The target is a Rho guanine nucleotide exchange factor from Lachnospiraceae, possibly just one domain of it, and the binder is a 94-residue minibinder.

Target sequence: MKEFVDIEISGSHLRYDENDPIAVNISGNHYIDGDIHKITYVEEAQGFDEIILNTIIVKKNRVEIIKEGVVNSRMVFANNTRYKTIYDTPFGRLDMETETKLLLIDMSEEEINVYVEYILYIEGDRASNSKMRIHIVEAVDRVDNKGG

Starting design: SRRRFEELFEELEGNPGGFVLAFMVFKMAEKWAKREGVDEDELLDEAYEVLAEVFERVRGVELNLENVMKLFLDVMSELREFVEREKRRRGRRR

The predicted pose of the binder on its target:
């Protein structure tokens, strides 16, 4: 997989009353360190004039999502794993815990697909059963700019 | 109020992303009320109104964790202005 990627993070948007699925496409970078895939992207935090650096770490049986900057957090997903973290924001901290119920990772030379089902706990209370899809593909709209 | 949030949580049954967003806002608002010395019921009522506007904008959209975290920051930013106004009002108290 090339260095430049498009990252699609989506819930299911297949509701009939909206004809176009909503997908957040984010441009980012990908590199490999041994068997570990690291994907980084930057997001703006509206109203803060600062950024959040996101790092997605994908291993054979494990995904980590790390936010640094305006917010700080680390979420870890692996089958049969409960992971406690702190979601640290300018407004205060929330204790969070994820209990991974299903993690599916499919990787090829051109893309990474992550699907996770998990239980989210917030401040010690069970908040939801949640699903998340992360799709990472080689950038189509990023023409090689090394020629400049 | 807490009662309005209880009703909201019931309405969000079957909408995990929306429920998580509302739950995060509720828990943070509880912490804020204690820390900032503002009335909890007033803060929760404002939070409910801000959330209602957000849910109308994202009506029918399934939210993943990334969406929820981003919307949480937006909601809390709006609540910050309310908290600041309430602190100034209580500081005058006359």

Target and binder are modeled together by computer, so every structure and binding outcome here is a prediction, not a measurement.

The binder docks with two helices and a loop. On helix 2, M24 and M28 cover a largely hydrophobic patch around the target's Y87, F91 and L94, while K27 and K31 form salt bridges with the target's D125 and E123. Helix 4 lays M69 and F72 against the target's Y87, and the loop before it runs past the target's S10 and I22.

We begin with M28→H and M69→W. Next to the starting design, this variant is predicted to bind far worse. H28 loses methionine's contacts with the target's F91 and R93, W69 leaves the target's Y87 and M96, and the binder shifts. A polar ring and a bulky one may both fit poorly where flexible chains lay, but their effects cannot be separated. Neither is kept.

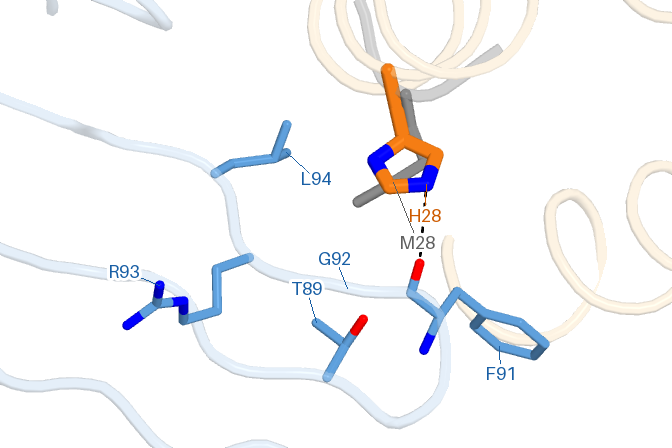
M28→H beside the target's F91, G92 and L94, with the old side chain gray, the new one orange and target residues blue. Dashes in these pictures mark polar contacts in a single prediction; the text counts only contacts that most of the models share.

With N64→F applied next, binding is presumably enhanced. In the binder's loop, asparagine touched only the target's S10, whereas phenylalanine also covers I9, G11 and I22. The broad ring probably buries surface that the small amide left exposed. This lone edit earns the credit and gives the best design so far.

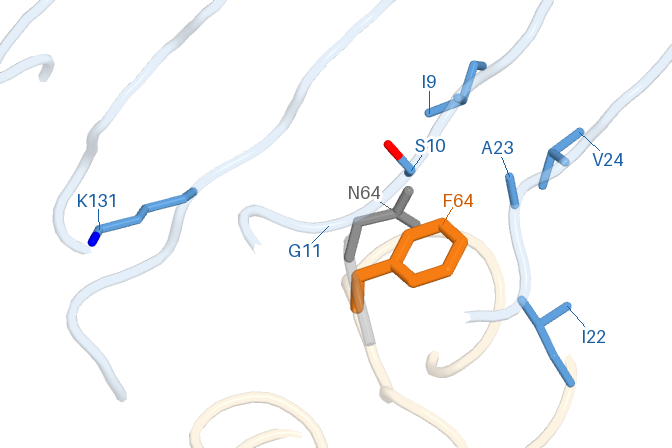
N64→F among the target's I9, S10, G11 and I22.

The next step pairs F23→L with K27→Y on helix 2, and is predicted to stabilize the complex. L23 keeps hydrophobic contact with the target's I122. Y27 replaces the salt bridge to the target's D125 with a hydrogen bond and lies against both E123 and D125, so a neutral side chain can serve beside these acids. Both edits are carried forward and share the credit.

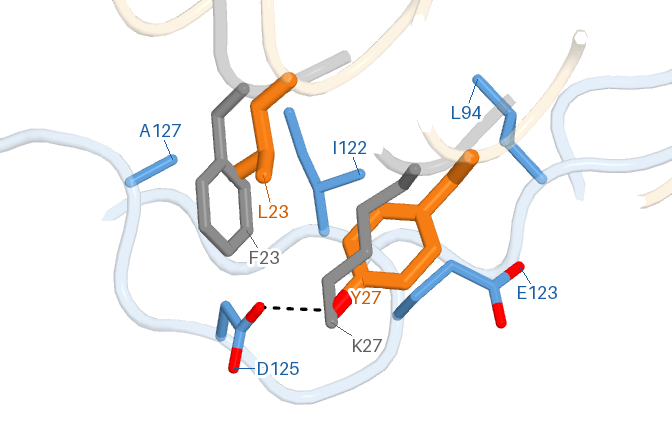
K27→Y and F23→L near the target's I122, E123 and D125.

With R35→E, F64→I and L73→S, the binder likely ranks far below the best design so far. E35 gives up arginine's hold on the target's P90 and F91, I64 leaves the target's I9, S10 and I22, and S73 trades the target's F48 and V71 for a hydrogen bond to Q46. The binder docks differently, perhaps because several supports change at once. All three are dropped.

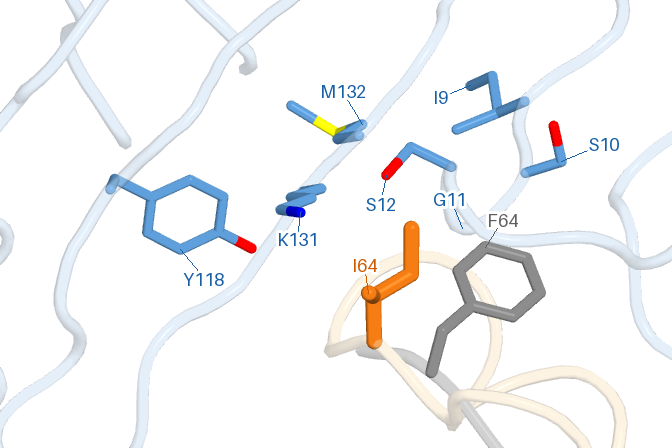
F64→I near the target's I9, G11 and M132.

Next to the best design so far, the E62→D and S77→T variant is expected to bind about equally well. D62 only grazes the target's I22, and T77 loses serine's hydrogen bond to the target's G47 backbone. These contacts seem dispensable, but with no gain the edits are set aside.

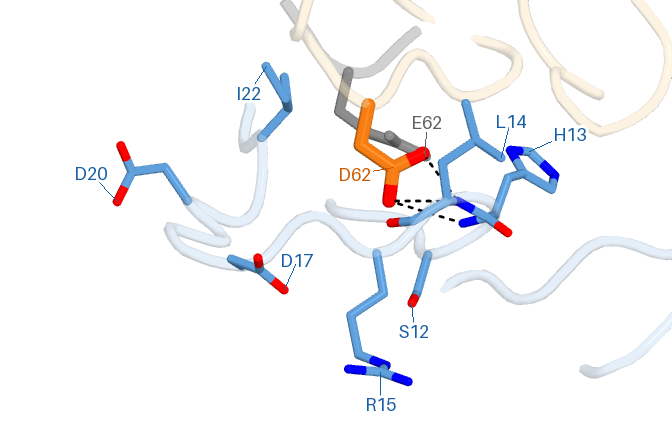
E62→D near the target's H13, R15 and I22.

With Y27→R and R80→A, binding is presumably reduced. R27 restores a salt bridge to the target's D125. On helix 4, A80 still touches the target's F91 but loses F48 and the hydrogen bond to G47's backbone. Restoring a charge pair evidently need not offset the loss of a ring and a long side chain, and both edits are discarded.

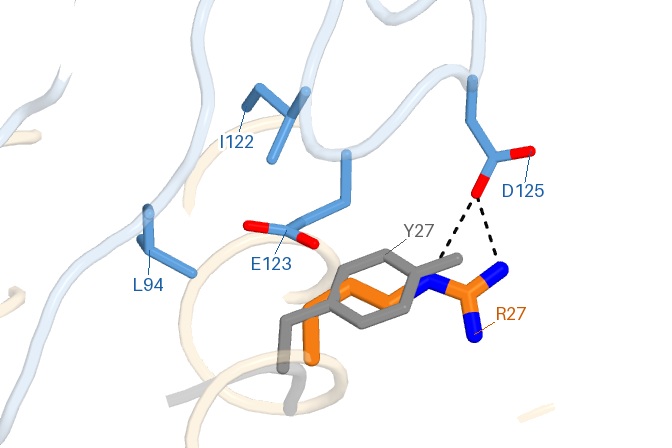
Y27→R beside the target's E123 and D125.

Combining L23→Q, L63→I and R80→N is predicted to destabilize the complex greatly. Polar Q23 leaves the target's hydrophobic I122, position 63 loses its backbone hydrogen bond to the target's H13, and N80 does not reach the target's G47 or F48. The damage may be cumulative, and nothing is kept.

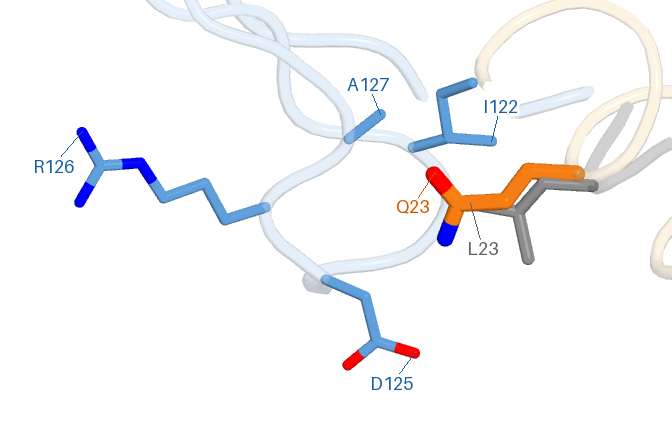
L23→Q near the target's I122 and A127.

With P16→L, L23→I and E62→K, the binder likely ranks below the best design so far. L16 adds the target's S128, I23 keeps leucine's partners, and K62 moves from the target's I22 to D17. The binder's R80 also loses its hydrogen bond. These contacts offer no clear explanation, and the edits are dropped.

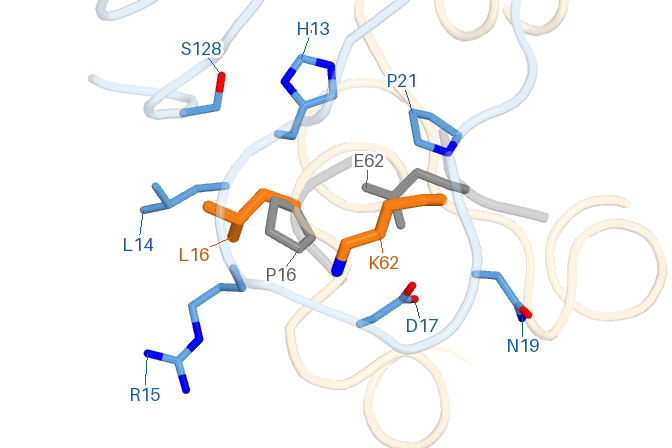
E62→K and P16→L near the target's H13, D17 and S128.

The M28→I and D74→T variant is computed to bind about as well as the best design so far. Isoleucine covers the same target stretch as methionine, F91 to L94, suggesting that another aliphatic side chain fits here. T74 adds a hydrogen bond to the target's Q46, with no net benefit. Neither is adopted.

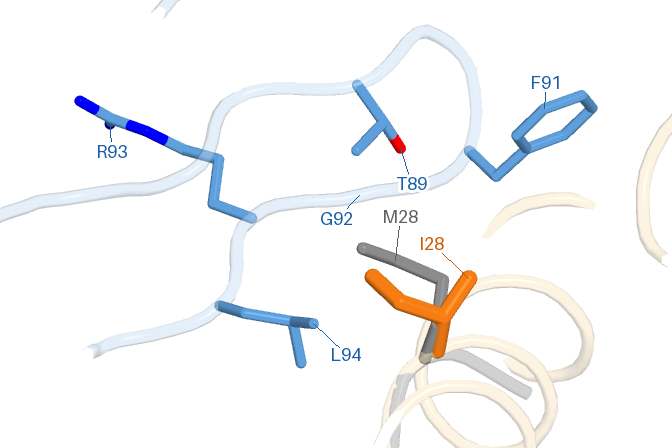
M28→I against the target's F91, G92, R93 and L94.

With M69→Q, L73→E and M76→Y on helix 4, binding is presumably much reduced. Q69 keeps the target's Y87 but loses K67, and Y76 still touches the target's F91. E73 leaves the target's F48 and brings a negative charge near the target's E43. That repulsion is a plausible cause, though it is not isolated. The set is rejected.

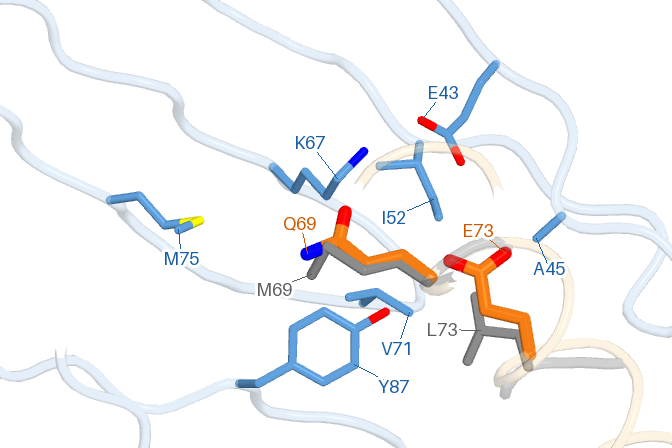
L73→E and M69→Q near the target's E43, K67, V71 and Y87.

Together, Y27→D, E66→M and L73→I are predicted to destabilize the complex. D27 loses the hydrogen bond to the target's D125 and sets an acid beside an acidic loop. M66 exchanges its salt bridge with the target's K67 for packing against I9, I65 and K67, while I73 moves from the target's F48 toward T89 and F91. The new packing apparently cannot cover the losses, so none is kept.

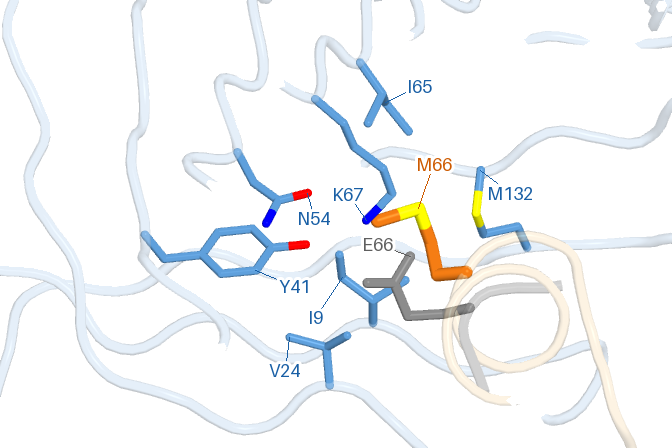
E66→M near the target's I9, I65 and K67.

With W32→Y, L63→Y and F64→H, the binder likely ranks alongside the best design so far. Y32 still rests on the target's F91, and Y63 makes no lasting contact. H64 covers less than phenylalanine but hydrogen-bonds to the target's I22 backbone, which may compensate. The edits are not carried forward.

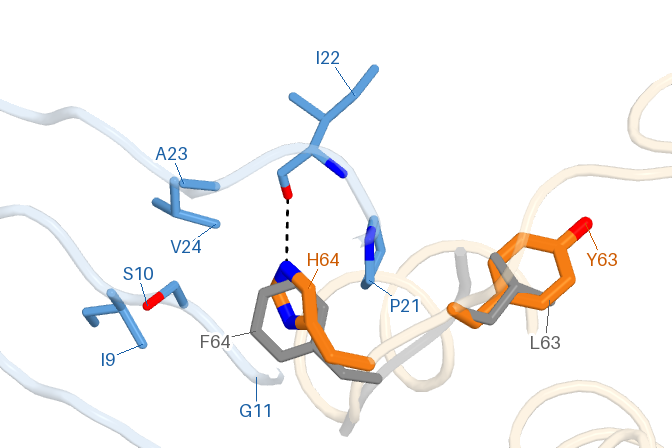
F64→H and L63→Y near the target's G11 and I22.

Next to the best design so far, the M24→A, E66→K and M69→L variant is predicted to bind worse. Alanine is too short to fill methionine's place against the target's Y87, L94 and I122. K66 lies by the target's E43 but forfeits the salt bridge with K67, while L69 keeps its partners and adds the target's V71. The first two edits are the likelier causes, and all three are dropped.

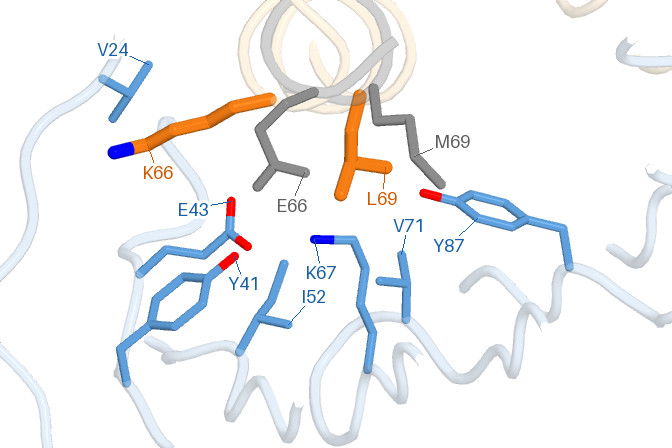
M69→L and E66→K near the target's E43, K67 and Y87.

With K31→Q and R35→V, binding is presumably reduced. Q31 preserves the hydrogen bond to the target's R93 backbone but cannot form the salt bridge with E123. V35 reaches neither P90 nor F91 on the target. Long, basic side chains seem to suit this end of helix 2, so the originals stay.

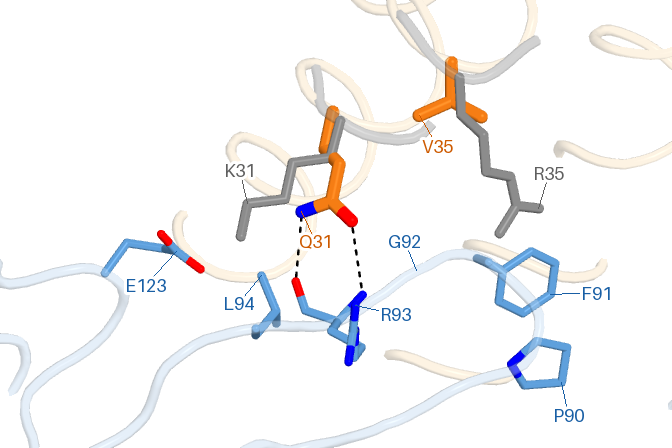
K31→Q and R35→V near the target's P90, F91, R93 and E123.

The loop edits V61→F, E62→L and F64→H are predicted to leave the complex about as stable as before. F61 stays on the target's I22, L62 moves to the target's P21, and H64 hydrogen-bonds to the target backbone at I9 and I22. Histidine again appears a workable substitute for phenylalanine, but the best design so far stands.

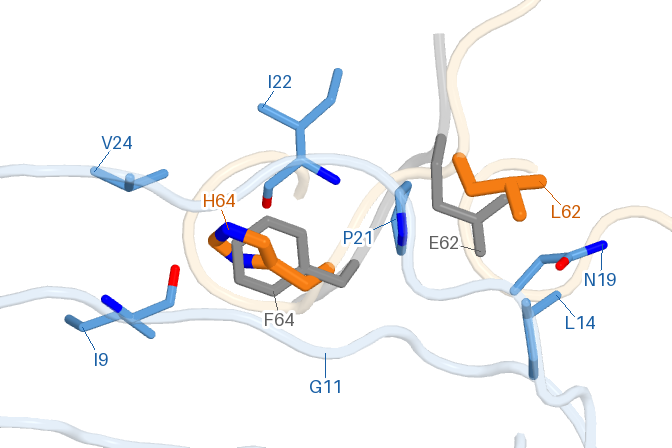
F64→H and E62→L near the target's I9, P21 and I22.

With F19→L, M69→Q and S77→V, the binder likely ranks above the best design so far. L19 settles on the target's A127, which phenylalanine only brushed. Q69 keeps the target's K67 and Y87 and adds a hydrogen bond to Y87. V77 swaps a hydrogen bond for packing against the target's G47 and F48. All three are kept, with none individually credited. M69→Q also appeared in a much poorer variant, a reminder that an edit's companions matter.

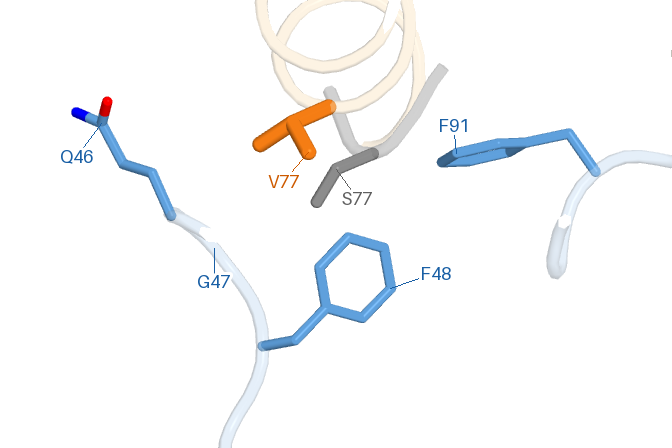
S77→V beside the target's G47 and F48.

Next to this new best design, the F72→S variant is expected to bind worse. Phenylalanine rested against the target's Y87, whereas serine makes no lasting contact, and several helix 2 contacts also fade. As the only edit, it points to a need for hydrophobic bulk here, perhaps to support the binder's own fold too. F72 stays.

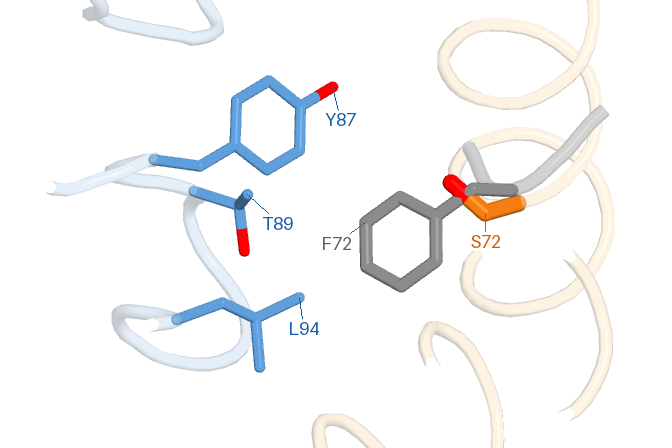
F72→S near the target's Y87, T89 and L94.

With M28→W and E66→N, binding is presumably much reduced. Methionine lay along the target's T89 and F91 to L94, but tryptophan touches only F91, suggesting that it is too bulky. N66 loses the salt bridge with the target's K67 and makes only glancing contacts. Both are discarded.

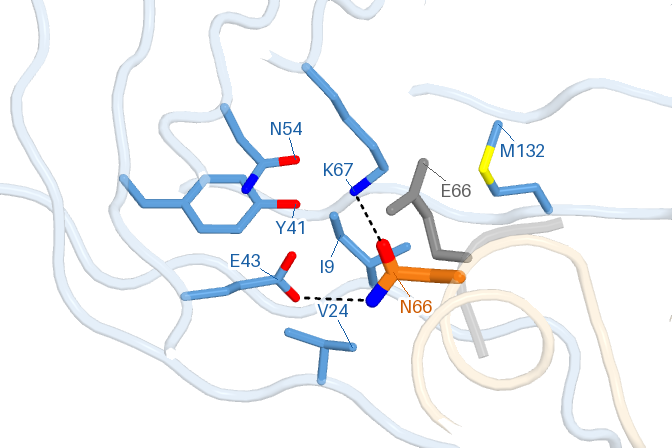
E66→N near the target's I9, E43 and K67.

The best design overall carries F19→L, F23→L, K27→Y, N64→F, M69→Q and S77→V. It is predicted to bind far better than the start, with a confidently modeled interface.

Final design: SRRRFEELFEELEGNPGGLVLALMVFYMAEKWAKREGVDEDELLDEAYEVLAEVFERVRGVELFLENVQKLFLDVMVELREFVEREKRRRGRRR

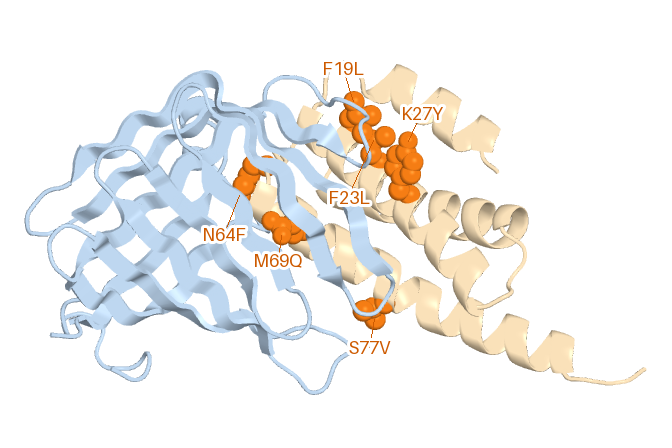
The final complex, with the target pale blue, the binder pale orange and the side chains that differ from the start as orange spheres.

The predictions favor a binder that covers the target's Y87, F91, L94 and I122 with well-fitted hydrophobic side chains: leucine at 23, methionine at 24, methionine or isoleucine at 28, and phenylalanine at 72. They also favor a flat ring, phenylalanine or histidine, at 64 beside the target's I9 to G11. The single edits at 64 and 72 give the firmest evidence.

Around this core, the favored design places tyrosine at 27 and lysine at 31 against the target's acidic D125 and E123, glutamate at 66 by the target's K67, and arginines at 35 and 80 reaching target backbone. Leucine at 19, glutamine at 69 and valine at 77 are favored as a set, while loop positions 61 to 63 seem more forgiving. Although the evidence comes mostly from combined edits, the predictions argue against rings at 28, small side chains at 24, 72 or 80, polar ones at 23 or 73, and added acids facing the target's E43, E123 or D125.